# Fitting a minibinder to the Bacillus LexA repressor

The surface this binder covers on the Bacillus LexA repressor combines helices with an extended stretch near the N-terminus. That stretch mixes arginines with hydrophobic side chains, while the helices carry several acidic residues. The binder has 94 residues, with two helices and three strands. All structures and binding outcomes here are computed, not measured.

Target sequence: MGIKRFVRRIPFNGGMTMLTEREQDALECIMGYMEEFGFAPSVRDMASRMYVSHKTAHRYLLQLESKGRIKRLHHRPRAIQLY

Starting binder: MPLSRELRRALRRLERELLRRLRRRLGRRRVRRAAIRPYPGARGRIQFWARVTLADGRISLYIMLVEQAPVEEYVEAVRELIDAAVEDVVREAS

Here is the predicted structure of the unmutated complex.
């Protein structure tokens, strides 16, 4: 009755920066959005999908970037590189 | 489309079920956490993610995309996701 998909495993990298539960939620939000639409979510899209404020969603982006899990491309609001 | 309170409540129950089944199969010490997260998409579709965190830090992710449906059908689909996740995680941890 629905489309099933098993996507990936993310191994724990000892010594690398671990994500908090909410940071992991944010990373998954970005991954799922890109899988569905083919481009990165805006901060507004993230806030809506995660049920958080714009400010909170933006903080998660900064946290993920500081931890090396994503990179926002300058001057390209719909461009995020995932690591 | 916002998630109904009924669906959110059901997902919390299913999340606990996933954790219980994993711990029964692998032992309580090997499974740190289990989560089920809904990510609504276009035209009423919802991506359901099952996330399993093992005690050694490994994270396994399982995704199911479900077309717009009554809550009962979403719940059924998530149960299928849980079944698949449990079997796969147990196989991988063996």
């Amino acid at each position: 009755m629905g489309i099933k998909r098993f996507v990936r495993r993310i191994p724990f990298n000892g010594g690398m920066t671990m994500l908090t539960e909410r940071e992991q939620d944010a990373l998954e939000c970005i991954m799922g959005y890109m899988e569905e639409f083919g481009f990165a979510p805006s901060v507004r899209d993230m806030a809506s999908r995660m049920y958080v404020s714009h400010k909170t969603a933006h903080r998660y982006l900064l946290q993920l970037e500081s931890k090396g899990r994503i990179k926002r491309l300058h001057h390209r609001p719909r461009a995020i590189q995932l690591y | 489309m916002p998630l109904s309170r009924e669906l959110r409540r059901a997902l919390r129950r299913l999340e606990r079920e996933l954790l219980r089944r994993l711990r029964r199969r692998l032992g309580r010490r090997r499974v740190r956490r289990a989560a089920i997260r809904p990510y609504p998409g276009a035209r009423g579709r919802i991506q359901f993610w099952a996330r399993v965190t093992l005690a050694d830090g490994r994270i396994s992710l399982y995704i199911m995309l479900v077309e717009q449906a009554p809550v009962e059908e979403y719940v059924e689909a998530v149960r299928e996701l849980i079944d698949a996740a449990v079997e796969d995680v147990v196989r991988e941890a063996s």

Each mutant is built on the current lead, the best design so far, and compared with it. Mutations always belong to the binder. The starting design has no reliable placement on the target.

## P2->A + I59->M + A84->M

These residues sit in a loop, strand 3 and helix 2, with no assignable contacts. The mutant is predicted to bind less tightly than the start. It too lacks a reliable placement, so contacts cannot explain the loss.

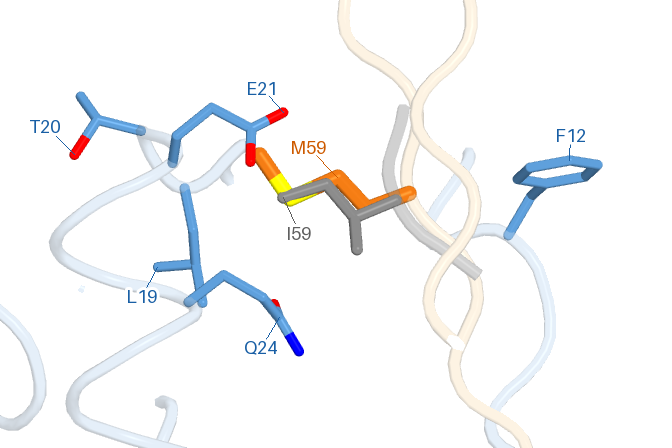
I59->M near target F12, E21 and Q24, with the old binder overlaid on the new pose, the old side chain gray, the new orange and target residues blue. Throughout, dashed lines are the polar contacts of just the one model drawn; some don't hold up in repeat predictions, and the text doesn't count them.

## Y39->A + R51->P

Neither Y39 in strand 1 nor R51 in strand 2 has defined partners. Replacing them yields a binder expected to grip less firmly. Its position remains unresolved, though proline may disrupt strand 2 by removing a backbone hydrogen-bond donor.

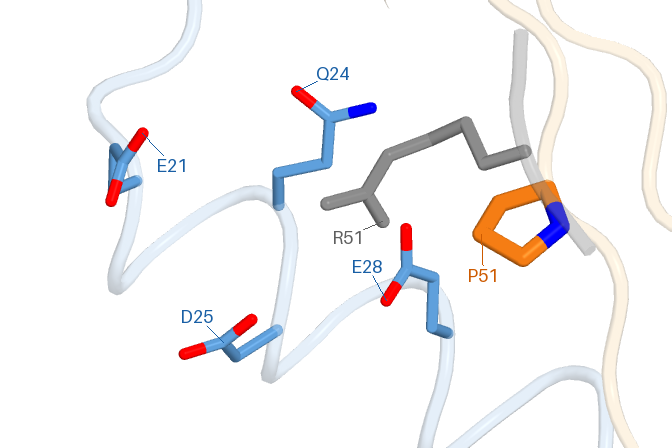
R51->P with target E21, Q24, D25 and E28.

## P40->R + R58->D

P40 in strand 1 and R58 in strand 3 likewise lack defined partners. With these mutations, predicted association improves greatly, and this becomes the current lead.

R40 hydrogen-bonds to target S48, lies against S48, R49 and Y51, and pairs its backbone with that of R49. D58 makes a backbone hydrogen bond with target I10 and touches M16. Arginine plausibly helps by supplying both reach and the backbone NH that proline lacks, although either mutation could contribute.

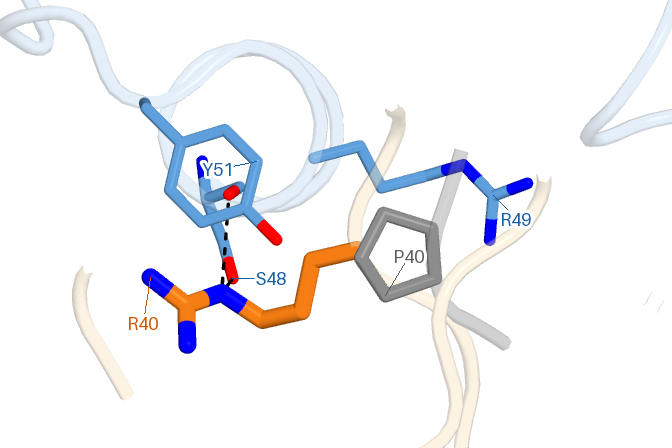
P40->R with target S48, R49 and Y51.

## S60->A + I63->A + E67->R

In strand 3, S60 pairs its backbone with target R8 and I63 touches target I3; loop residue E67 has no lasting contact. The modelled interaction gains strength, and all three mutations are kept.

A60 rests against target R9, A63 touches and backbone-pairs with target F6, and R67 grazes target M1. A small residue at 63 may let the two backbones lie closer together.

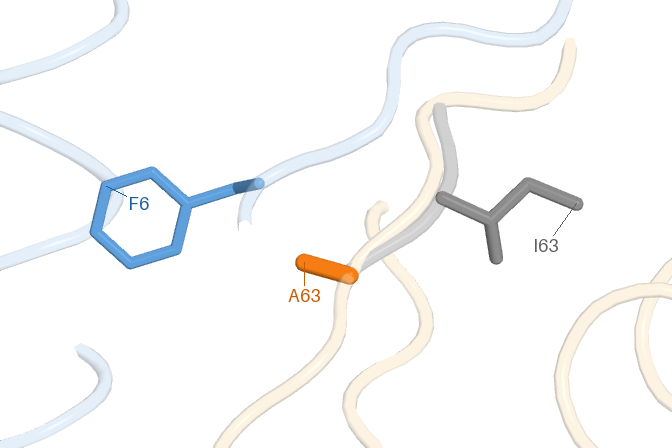
I63->A with target F6, the old binder overlaid on the new pose.

## L3->Q + L61->T + D88->Q

Loop residue L3 touches target Y51. In strand 3, L61 backbone-pairs with target R8 and contacts I10 and E28, while D88 in helix 2 brushes target V7 and R9. With all three replaced, predicted affinity falls sharply. No reliable placement survives, perhaps because polar residues replace two leucines that cover target surface.

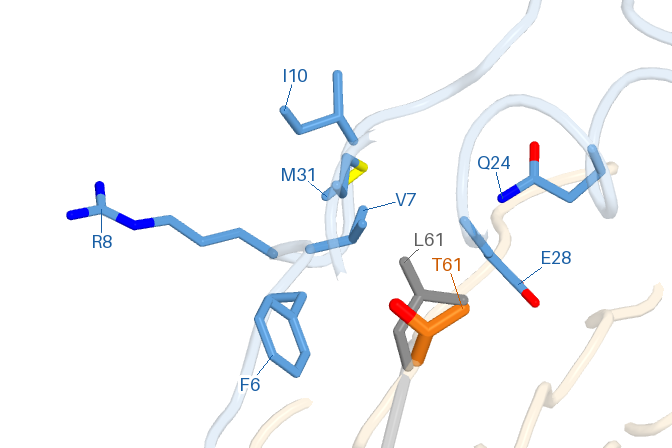
L61->T with target residues including R8, I10 and E28.

## Y62->E + E73->Y

Y62 in strand 3 lies against target V7; E73 in helix 2 has no regular partner. This mutant is predicted to underperform the current lead badly. E62 still touches V7 and gains a salt bridge to target R5, but binder R51 and D58 lose packing against target E28 and P11. The new charge pair may be a poor exchange for an aromatic ring.

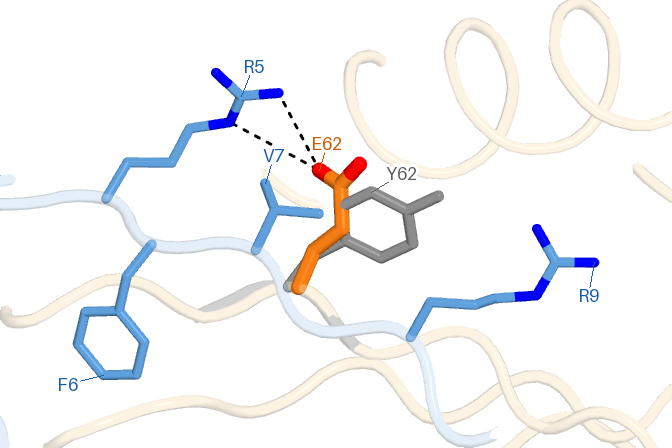
Y62->E with target R5, F6, V7 and R9.

## R40->K + I59->L

R40 engages target S48, R49 and Y51, and I59 backbone-pairs with target I10. The mutant is expected to bind less tightly. L59 preserves its pairing, but K40 loses the packing on S48 and the hydrogen bond to its backbone. Lysine keeps the charge, so arginine's broad, flat hydrogen-bonding group may be what matters.

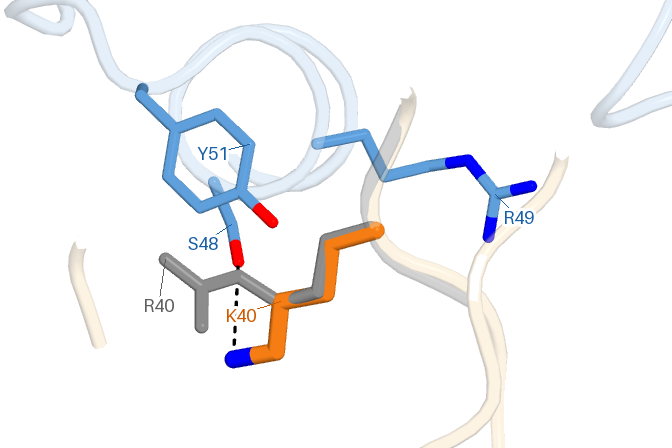
R40->K with target S48, R49 and Y51.

## R40->E + D58->L + E76->Y + V89->Y

R40 holds the same patch, while D58 touches target P11 and hydrogen-bonds to the F12 backbone. In helix 2, E76 has no stable contact and V89 grazes target R9. The modelled grip is far weaker, with no dependable pose. Disrupting the hydrogen bonds at 40 and 58 is a plausible cause, though the four effects cannot be separated.

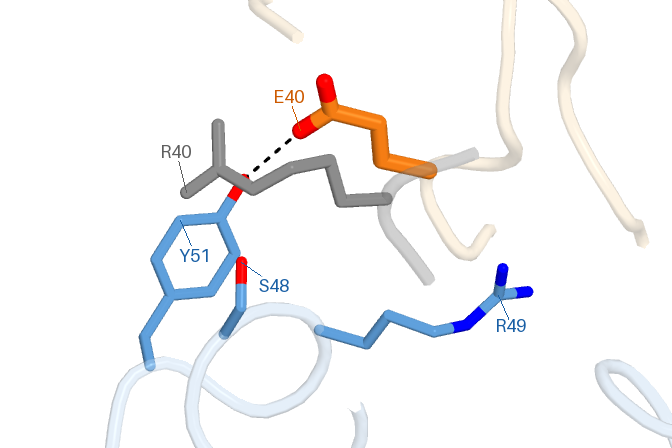
R40->E with target S48, R49 and Y51.

## R40->P + A63->R

R40 and A63 pair their backbones with target R49 and F6, respectively. Predicted association deteriorates greatly, and the binder cannot be placed reliably. Proline cannot donate a backbone hydrogen bond, and arginine at 63 may crowd the pairing there.

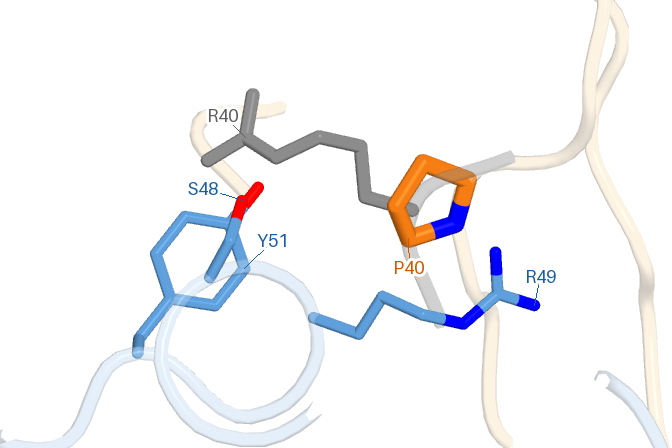
R40->P with target S48, R49 and Y51.

## Q47->E + L54->R

In strand 2, Q47 hydrogen-bonds to target E36 and the G32 backbone; L54 has no lasting contact. The computed interaction strengthens, and both mutations carry forward.

E47 forms a salt bridge with target R49, which may outweigh repulsion from nearby target E36. R54 finds no steady partner, making E47 the likelier contributor.

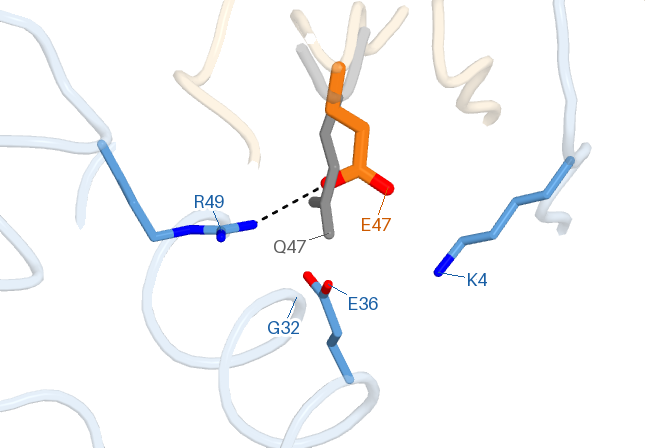
Q47->E with target K4, G32, E36 and R49.

## R40->K + D58->G + I59->L + A85->V

R40 engages target S48, R49 and Y51, D58 meets target P11 and F12, and I59 pairs with target I10. A85 in helix 2 has no regular partner. Predicted affinity falls.

K40 makes neither hydrogen bond to S48, G58 and L59 only skim the target, and V85 adds no stable contact. Again lysine looks an incomplete substitute, although both lysine mutants also carry I59->L.

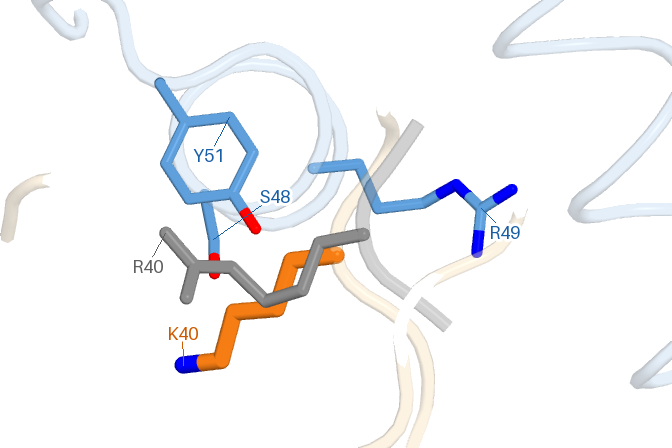
R40->K with target S48, R49 and Y51.

## I36->V + D58->R + Y74->D

D58 contacts target P11 and F12; I36 in strand 1 and Y74 in helix 2 have no persistent partners. The mutant is predicted to underperform the current lead. R58 merely brushes target I10, and binder I59 and L61 lose their backbone pairings, suggesting a loosened strand 3.

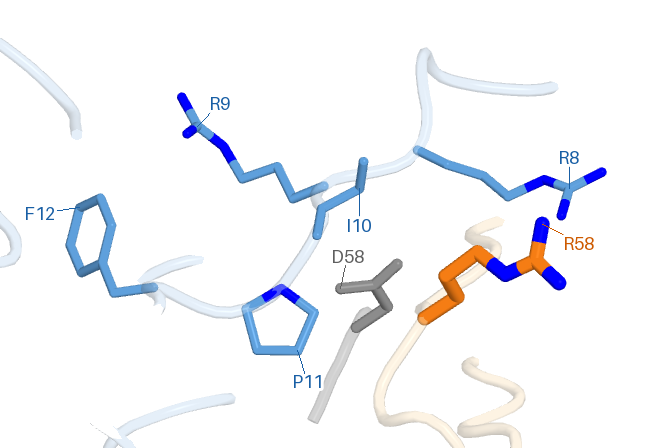
D58->R with target R8, R9, I10, P11 and F12.

## G41->A + Y74->D

G41 in strand 1 grazes target R49, while Y74 has no steady contact. The mutant is expected to bind far less tightly, and no reliable pose emerges. Such sparse contacts do not explain so large a loss.

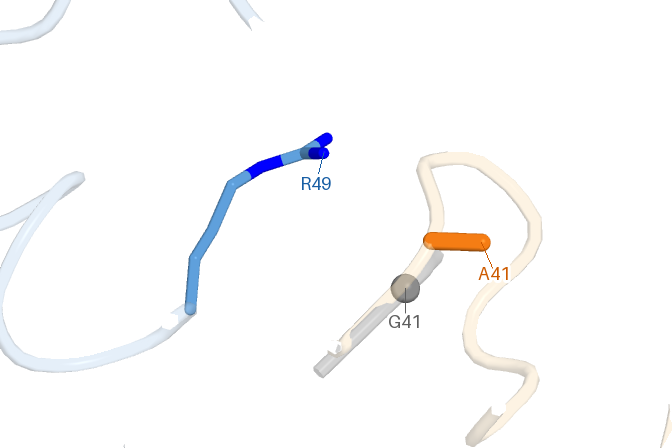
G41->A with target R49.

## G41->A + D58->R + Q68->P + Y74->D

G41 grazes target R49 and D58 meets target P11 and F12; neither loop residue Q68 nor Y74 has a lasting partner. The combination yields a firmer predicted grip and becomes the current lead.

The binder shifts position. A41 brushes target E36 and R49, while R58, P68 and D74 make no steady contacts. Binder P38 now touches target Y51, E47 gains a salt bridge to target R8, and strand 3 changes its backbone partners. Three of these mutations also appear in losing mutants, so the benefit probably depends on the combination and its new pose. P68 is never tested alone.

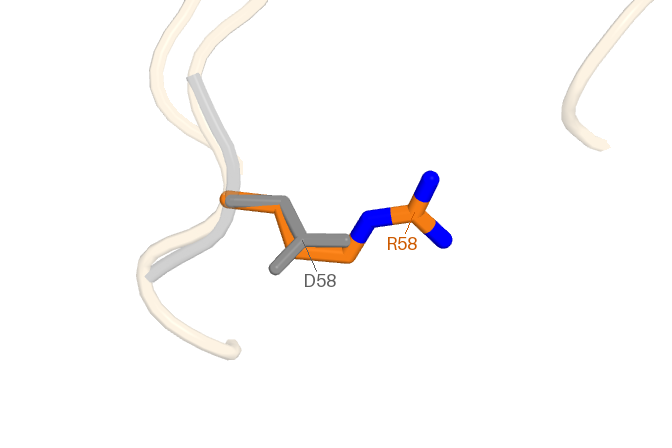
D58->R, the old binder overlaid on the new pose, with no target residue close enough to draw.

## E15->R + E47->Q + T53->A + A63->R

E47 forms salt bridges with target R8 and R49; A63 backbone-pairs with target R8 and touches I10. E15 in helix 1 and T53 in strand 2 lack stable contacts. The modelled interaction loses much of its strength.

Q47 trades both bridges for hydrogen bonds to target G32 and E36. R63 pairs with target K4 and forms a salt bridge with E35. Lost charge pairing at 47 and a displaced strand 3 could both contribute.

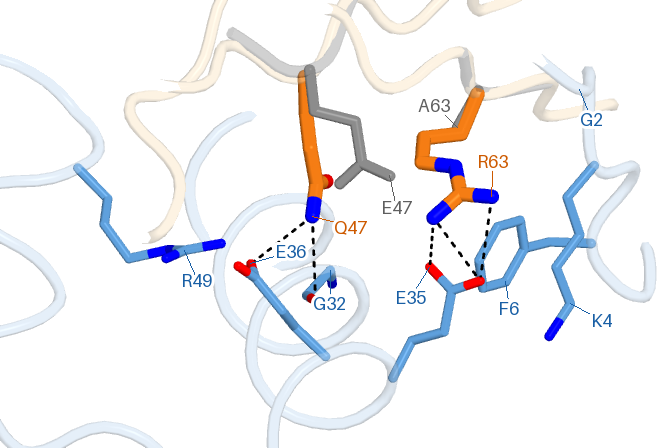
A63->R + E47->Q with target residues including K4, G32, E35, E36 and R49, the old binder overlaid on the new pose.

## Y62->H + E92->D

Y62 rests against target R9, which also forms a salt bridge with E92 in binder helix 2. Predicted affinity falls.

D92 keeps the bridge, but the pose shifts and H62 touches target V7 instead. Binder P38, E47 and W49 lose contacts with target Y51, R8 and I10, respectively. The shorter side chains may support the lead's pose less well.

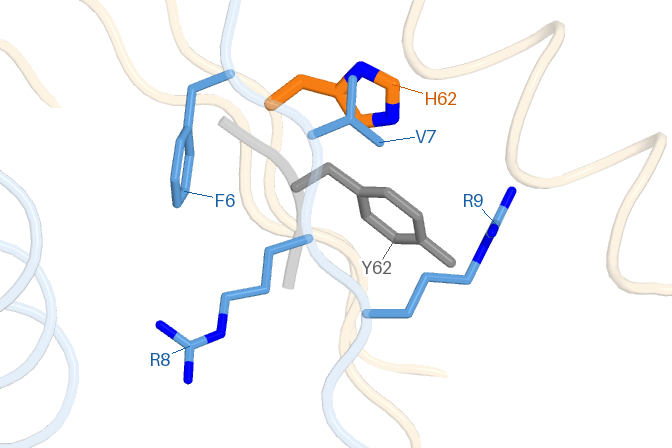
Y62->H with target F6, V7, R8 and R9.

## What this target wants from a binder

The best design carries P40->R + G41->A + Q47->E + L54->R + S60->A + I63->A + E67->R + Q68->P + Y74->D, with position 58 back at its original arginine. It is predicted to bind far better than the start, through a confidently modelled interface.

Final binder: MPLSRELRRALRRLERELLRRLRRRLGRRRVRRAAIRPYRAARGRIEFWARVTRADGRIALYAMLVRPAPVEEDVEAVRELIDAAVEDVVREAS

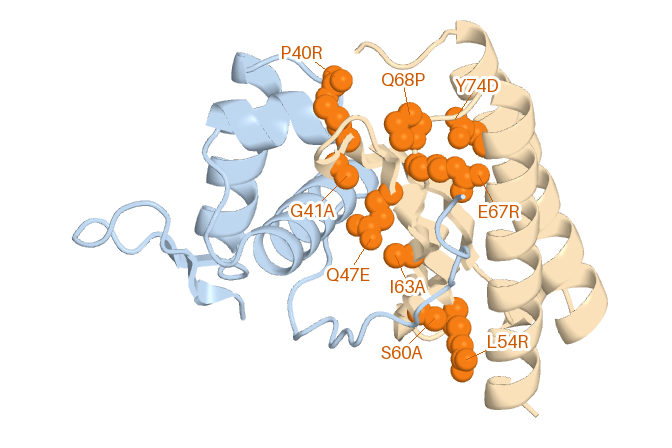
The final complex, with the target pale blue, the binder pale orange and side chains that differ from the start as orange spheres.

The predictions favor arginine at binder position 40, against target S48, R49 and Y51, and glutamate at 47, reaching target R8 and R49. Along strand 3 they favor leucine at 61, tyrosine at 62 and a small alanine at 63, with the backbones of 61 and 63 pairing with target I10 and R8.

Complementary charges surround these contacts. Binder R33, R37 and R51 face the acidic patch of target E21, D25 and E28, and binder Y39 also hydrogen-bonds there. Binder E80 pairs with target R5, and D88 and E92 with target R9.

The predictions disfavor lysine, glutamate or proline at 40, arginine at 63, glutamate or histidine at 62, and polar replacements for L3 and L61. Every mutant combines several changes, so these preferences are inferences, and a mutation's value can change with its companions and the pose.